Client: A methionine on one strand of this target, a DUF493 family protein from Apibacter muscae, touches both CDR2 and CDR3 of my nanobody.

The target is: MSNNEINSKDINNKNSEEFYDKLKIQLDESNTLPGKYMFKFIVPTESSKIAKIQKIFEFASPTFSMRDSKNNKYTSISVNIYAVDSTSIINYYKEVSLIEGVMML

The starting binder is: QVQLQESGGGLVQAGESLRLSCAASGGTFDLRAMGWFRQAPGKEREFVASIGVINGSTYAMDFVKGRFTISRDNSKNTLYLQMNSLKPEDTAVYYCAALNMQSAGLDSGGFAYWGQGTQVTVSS

Predicted structure:
């Protein structure tokens, strides 16, 4: 593992934390929570990655909507939950971020 | 509203490289992904590659893997497409596109914002 690869991963993690900080402020100022929140993820079309997302949200009473791409290379997953606070939303993003190849929308 | 401005297209010989740029302005915090599409004359617009705003994940179609690299400068809200080893088949108008939270996926119907396009012509 090269120093460049380590530095790229650190930069991506730093960018994500900046996004989470801004999102938390936006959610808290909006006064929309507790309330509905929708996550959107893109993953390679692999049952193991889809199952990991389902497992992460299993106790959140989720509603899933899934759509495979035309060539079945990726799956778009929408997860609707009732979120109690902004911290819970950010924690879900952080859990999903551990799935290799996930794009978080 | 979000506005997208492409640049960097042109005429090149097969085997050469080009770098496309797309500057995003307006309410860009709501953007969740950016991507490149292309459309050759008489063909449907096709997805090339995309990058997620939150964690920098990328997807690219097989026909460009190893040759094209998508990247984004978060500080400047600028999307790039580095195109190496260009082939005449890559000749098309290349469009920058962006999607927000309300979009359903990475096909063209999921992207809410579009640039004007930049012509890339690769001669043999």
């Amino acid at each position: 593992m090269s120093n460049n690869e380590i530095n790229s991963k650190d930069i991506n993690n730093k960018n994500s934390e900046e996004f989470y900080d801004k999102l938390k402020i936006q959610l808290d100022e909006s006064n929309t929570l507790p309330g509905k929140y929708m996550f959107k993820f893109i993953v390679p079309t692999e049952s193991s990655k889809i199952a990991k997302i389902q497992k992460i949200f299993e106790f959140a009473s989720p509603t899933f909507s899934m759509r495979d791409s035309k060539n079945n290379k990726y799956t778009s997953i929408s997860v609707n939950i009732y979120a109690v606070d902004s911290t819970s939303i950010i924690n879900y993003y952080k859990e999903v971020s551990l799935i290799e190849g996930v794009m978080m929308l | 509203q979000v506005q997208l401005q492409e640049s960097g297209g042109g005429l090149v010989q097969a085997g050469e490289s080009l770098r496309l740029s797309c500057a995003a302005s307006g309410g860009t915090f709501d953007l969740r992904a950016m991507g490149w599409f292309r459309q050759a004359p008489g063909k449907e617009r096709e997805f090339v590659a995309s990058i997620g705003v939150i964690n920098g994940s990328t997807y690219a179609m097989d026909f460009v893997k190893g040759r094209f690299t998508i990247s984004r400068d978060n500080s400047k809200n600028t999307l790039y497409l580095q195109m190496n080893s260009l082939k005449p088949e890559d000749t098309a108008v290349y469009y920058c596109a962006a999607l927000n939270m309300q979009s359903a996926g990475l096909d063209s119907g999921g992207f809410a914002y579009w640039g004007q396009g930049t012509q890339v012509t690769v001669s043999s």

Consultant: Every structure and binding effect here is predicted, not measured. Numbering is sequential along each chain, not an antibody scheme. Changed residues are the binder's, and their contact partners are the target's.

Client: Imagine S50Y/I54S/Y59S. S50 grazes that methionine, target M103. I54 packs against F19, M104 and L105, and Y59 against I42, V43, P44 and M103. How would affinity compare?

Consultant: Predicted affinity is far lower, with no reliable pose. Shrinking two large side chains plausibly strips away hydrophobic contact.

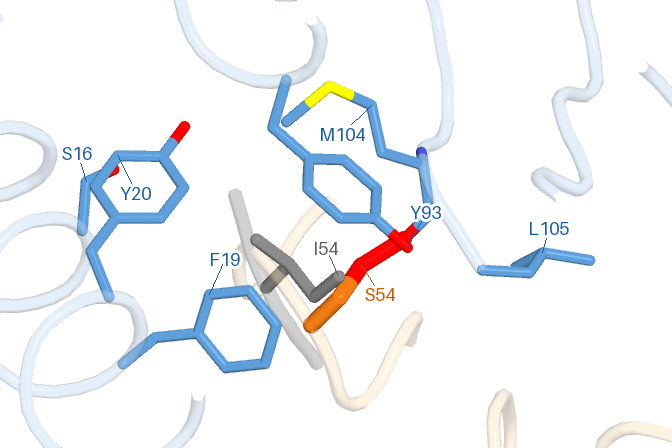
I54S is shown with the old side chain gray, the new one orange, and target residues including F19 and M104 blue. Each close-up shows one of several predicted models, with close polar atoms joined by dashes; the text follows the consensus of the predictions, so the two can differ.

Client: Does T58W/Q102Y/G105Q leave affinity intact? T58 grazes target M103, Q102's backbone hydrogen-bonds to K40, and G105 brushes I42 and S76.

Consultant: No, predicted affinity drops sharply. No dependable pose emerges; the added bulk may crowd the interface.

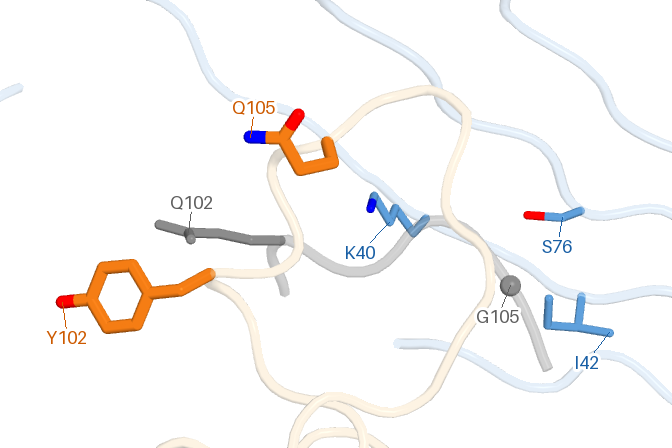
G105Q and Q102Y are overlaid on the earlier pose beside target K40, I42 and S76.

Client: Does R32K/I54K/L106A help or hurt? R32 and I54 share target F19 and L105, while L106 contacts I42, Y74 and M103.

Consultant: It hurts predicted binding badly, leaving no credible pose. Charging one hydrophobic contact and trimming another could both contribute.

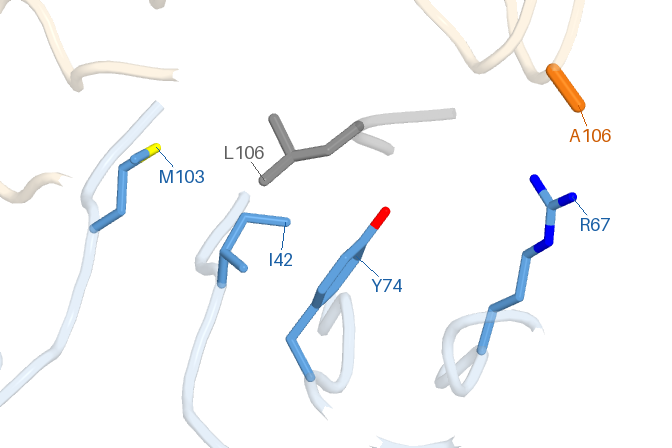
L106A is overlaid on the earlier pose beside target I42, Y74 and M103.

Client: How would I51F/Y59M/G105T/D107E compare? I51 and G105 make marginal contact, Y59 also hydrogen-bonds to the target backbone, and D107 salt-bridges R67.

Consultant: Predicted affinity is higher, making this the running best. M59 keeps hydrophobic packing without those hydrogen bonds. E107 holds target R67 and reaches K70, so its extra length may help.

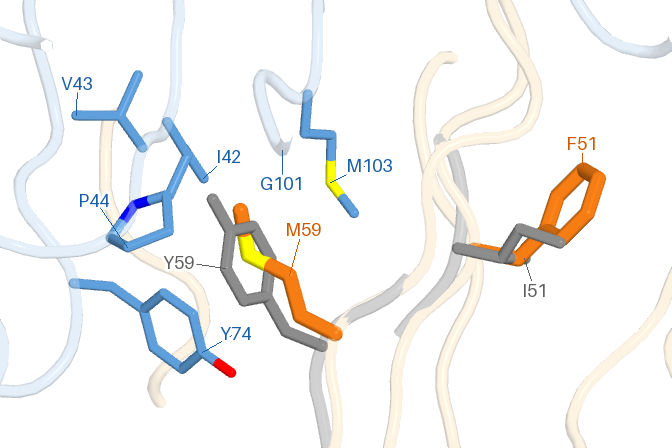
Y59M and I51F appear with target I42, Y74 and M103.

Client: Does affinity survive F51I/A104D? F51 skims target M103, and A104's backbone bonds to S76.

Consultant: It actually increases in the prediction, and both changes carry forward. D104 adds a salt bridge to target R67, a likelier cause than restoring the peripheral I51.

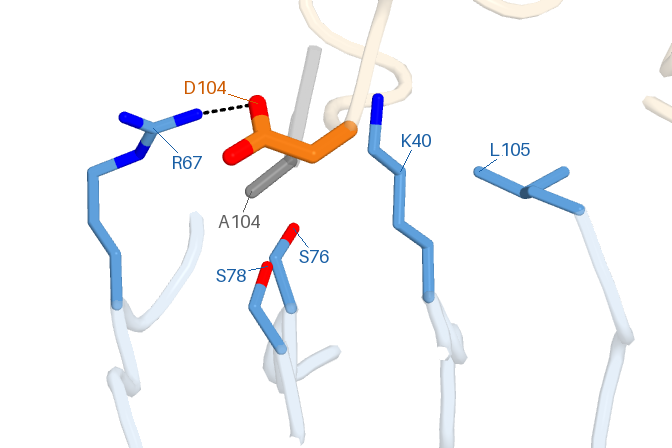
A104D appears with target K40, R67 and S76.

Client: Does I54V/D104E help or hurt? I54 contacts target S16, F19 and M104, and D104 has that bridge.

Consultant: It hurts predicted binding greatly. V54 keeps similar packing but loses one backbone bond to S16, while E104 trades R67 for K40 and S78. Either could spoil the fit.

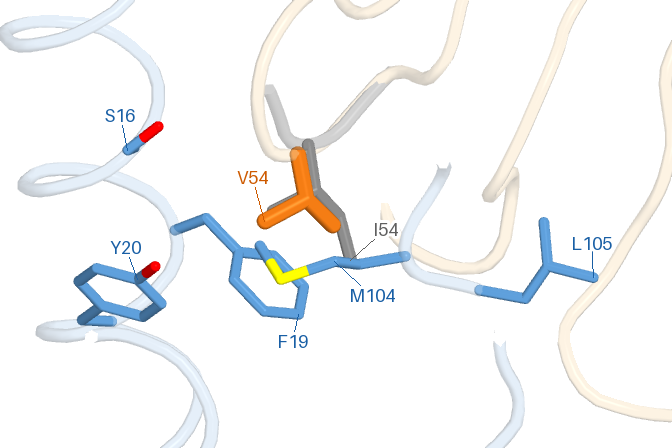
I54V appears with target S16, F19 and M104.

Client: Imagine S57R/S103D/L106Y. S57 bonds to the backbone of target G101 and V102, S103 brushes K40, and L106 lies against I42, Y74 and M103.

Consultant: Expected affinity is far lower, without a trustworthy pose. Arginine and tyrosine may be too large beside target M103.

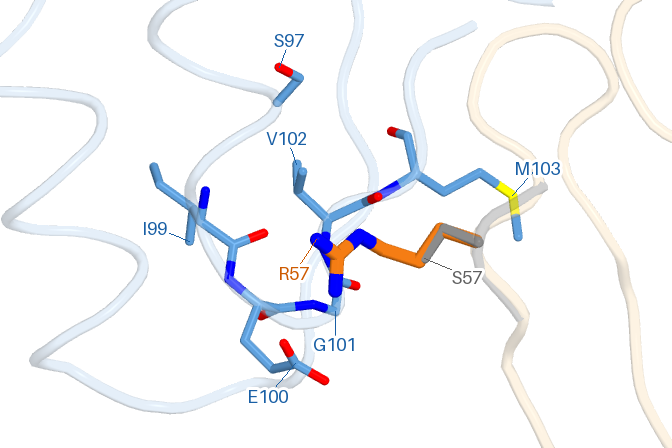
S57R is overlaid on the earlier pose beside target G101, V102 and M103.

Client: Does M59Y/Q102D/T105E/E107D preserve affinity? M59 covers the patch around target I42, Q102 bonds to K40, T105 grazes R67, and E107 holds K70 and Y74.

Consultant: No, predicted affinity drops. E105 gains a bridge to target R67, but Y59 packs only against Y74, D102 loses the K40 bond, and D107 disengages. Those losses probably outweigh the bridge.

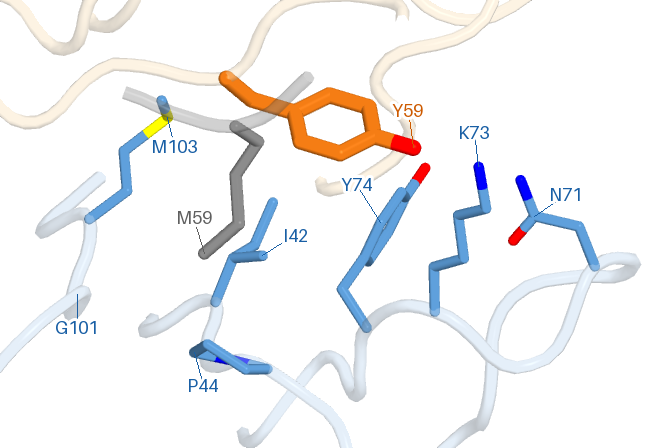
M59Y appears with target I42, Y74 and M103.

Client: Does I54G/D104Y/L106F help or hurt? The old residues engage target F19, R67 and I42, respectively.

Consultant: It hurts severely in the prediction, and no pose is convincing. Glycine removes a packing side chain and tyrosine cannot form the salt bridge, though neither is isolated.

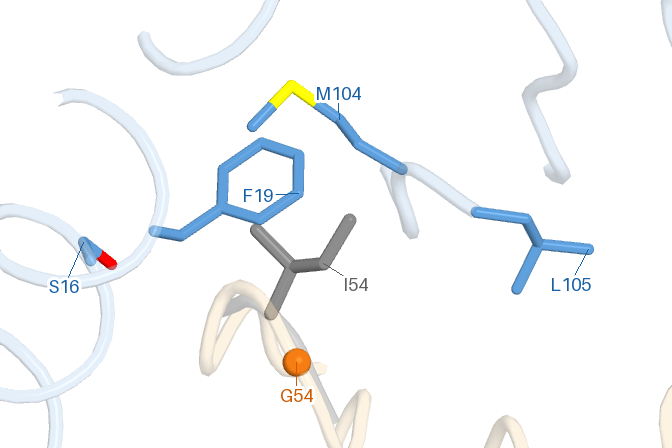
I54G appears with target S16, F19 and M104.

Client: How would G52I/N55F/S57R/T105I compare? G52 and T105 touch lightly, while N55 and S57 bond to target V102's backbone.

Consultant: Computed affinity is far lower, with no settled pose. Bulky replacements probably disrupt CDR2's close approach to that backbone.

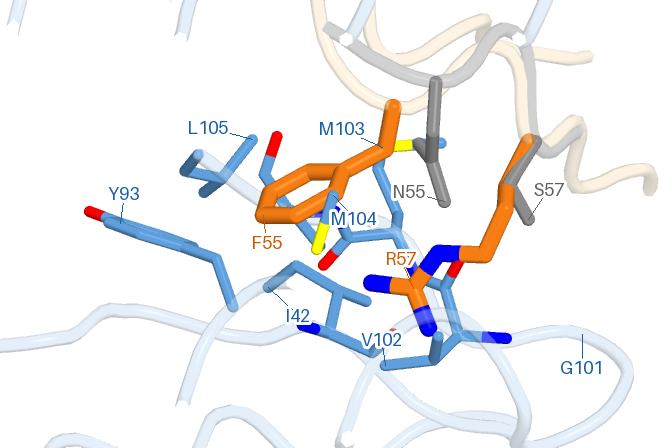
N55F and S57R are overlaid on the earlier pose beside target V102, M103 and M104.

Client: Does F29W/M59Y/S108E leave affinity intact? F29 rests against target K22, M59 covers the I42 patch, and S108 has no lasting contact.

Consultant: Predicted affinity rises, giving a new running best. W29 spans target F19, K22 and Q26, hydrogen-bonding to Q26. Y59 packs and bonds to G101's backbone, while E108 stays free. Either aromatic could explain the gain.

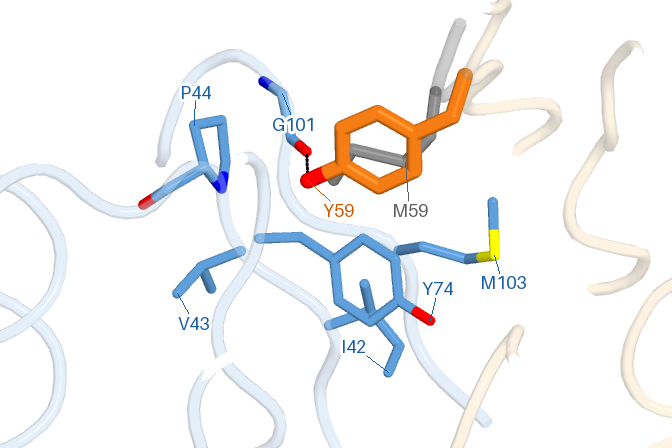
M59Y appears with target I42, G101 and M103.

Client: Does S50Y/I54P/Y59F help or hurt? S50 skims target M103, I54's backbone bonds to S16, and Y59 bonds to G101.

Consultant: It hurts predicted binding greatly, leaving the pose uncertain. Proline may distort the loop, phenylalanine lacks the bonding hydroxyl, and Y50 adds bulk.

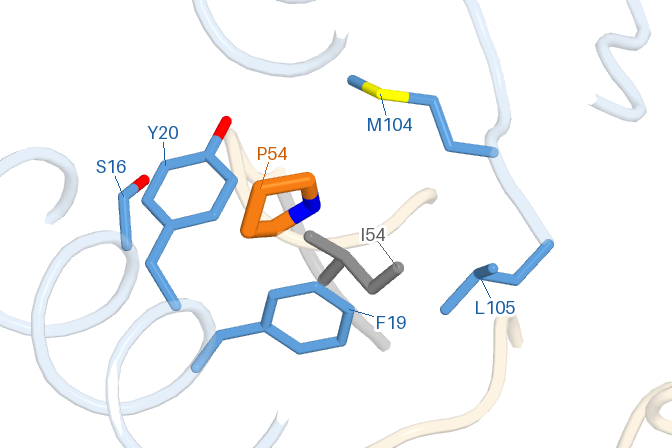
I54P appears with target S16, F19 and M104.

Client: Imagine W29F/N55G. W29 lies along the target helix, and N55 bonds to V102 and packs against M104.

Consultant: Predicted affinity is far lower. F29 loses steady contact, G55 bonds to target S16 instead, and binder R32 leaves F19 and L105. Losing the asparagine anchor may let the loops shift.

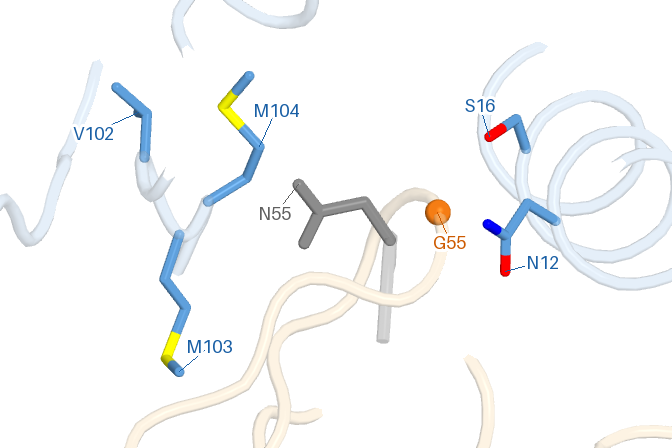
N55G appears with target S16, V102 and M104.

Client: Does S103N/D104E preserve affinity? S103 brushes target K40 and L105, and D104 currently shows just its backbone bond to S76.

Consultant: No, computed affinity falls steeply. The contacts stay the same and don't explain it, although D104E also featured in an earlier large loss.

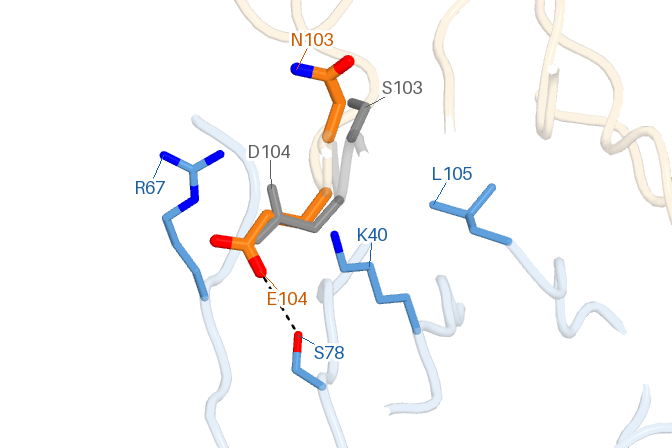
D104E and S103N appear with target K40, R67 and S78.

Client: Does W29T/M101W/D104E/E107M help or hurt? W29 touches the target helix, M101's backbone K40, D104's backbone S76, and E107 both K70 and Y74.

Consultant: It hurts predicted binding badly. W101 and E104 keep their backbone bonds, but T29 and M107 disengage. Lost contacts or the recurring D104E may be responsible.

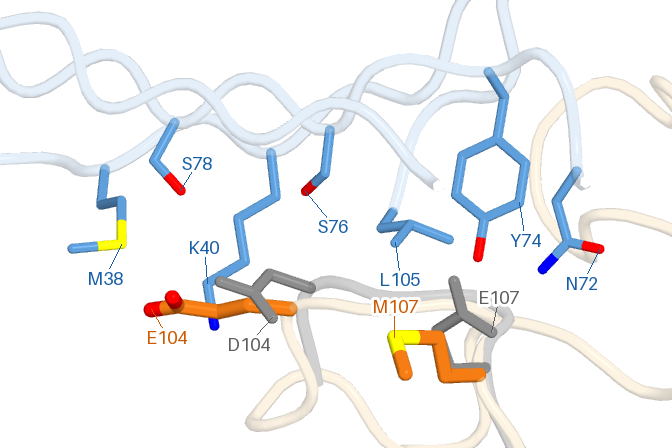
D104E and E107M appear with target K40, Y74 and S76.

Client: How would W29T/D104N compare, starting from those same helix and S76 contacts?

Consultant: Predicted affinity is comparable, so the running best stays. T29 loses the helix, while N104 keeps target S76. Apparently neither the tryptophan nor the charge at binder 104 is essential, which casts suspicion on glutamate's length there and on the earlier N55G.

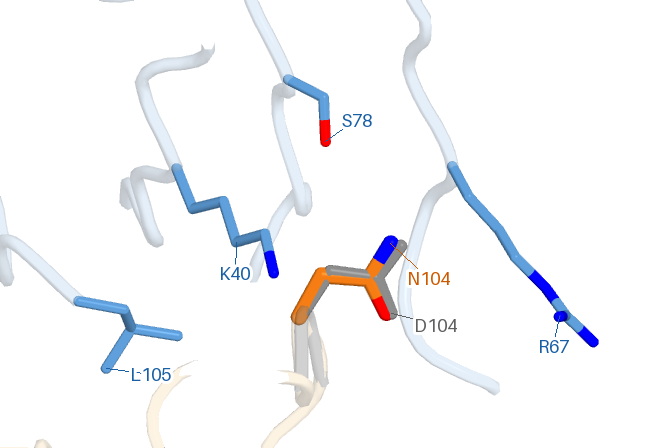
D104N appears with target K40, R67 and S78.

Client: Does N55F/T58S/Y59H leave affinity intact? N55 and Y59 bond to the target backbone, and T58 grazes M103.

Consultant: No, predicted affinity plunges and the binder docks differently. F55 meets target F19, Y20, Y93 and M104, S58 bonds to N7, and H59 hardly engages. The new packing seemingly cannot replace the old anchors.

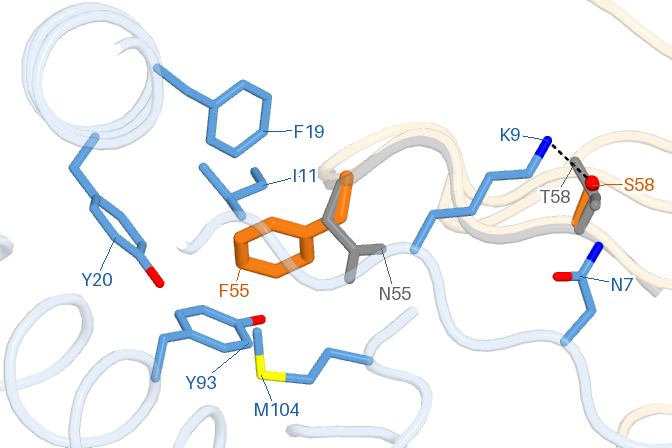
N55F and T58S appear with target N7, F19 and Y93, with the old binder overlaid on the new pose.

Client: Does S57T/Q102E help or hurt? S57 bonds to target V102 and touches M103, and Q102's backbone bonds to K40.

Consultant: It helps predicted binding, and both changes stay. T57 keeps its bond and packs across target G101, V102 and M103, while E102 keeps K40. The extra methyl, or a negative charge near that lysine, could account for it.

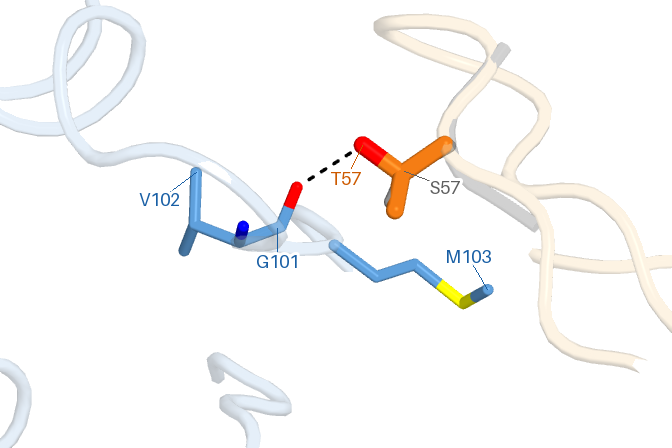
S57T appears with target G101, V102 and M103.

Client: Which design is best overall?

Consultant: That variant, which carries F29W/S57T/Q102E/A104D/G105T/D107E/S108E and is predicted to bind far better than the start.

Its sequence is: QVQLQESGGGLVQAGESLRLSCAASGGTWDLRAMGWFRQAPGKEREFVASIGVINGTTYAMDFVKGRFTISRDNSKNTLYLQMNSLKPEDTAVYYCAALNMESDTLEEGGFAYWGQGTQVTVSS

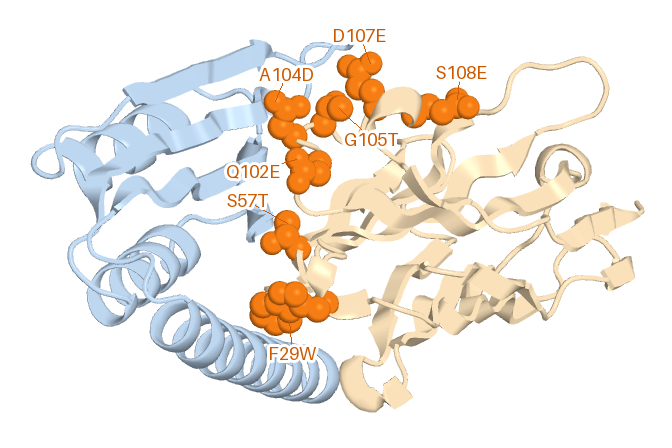
The final complex shows the target pale blue, the binder pale orange, and side chains differing from the start as orange spheres.

Client: What does this target want from a binder?

Consultant: The predictions favor hydrophobic packing edged by hydrogen bonds to the target backbone. Binder I54 covers target F19 and M104, while L106 and a tyrosine or methionine at 59 cover target I42 and M103. Compact polar residues, asparagine at binder 55 and threonine or serine at 57, suit the backbone around target V102.

Facing the target's basic K40, R67 and K70, they favor glutamate at binder 102 and 107, and aspartate or asparagine at 104. Tryptophan at 29 fits the helix but looks optional.

They disfavor replacing binder I54 or L106, bulk at 50, 55 or 57, glycine at 55, and glutamate at 104. Every variant combines changes, so each preference remains an inference.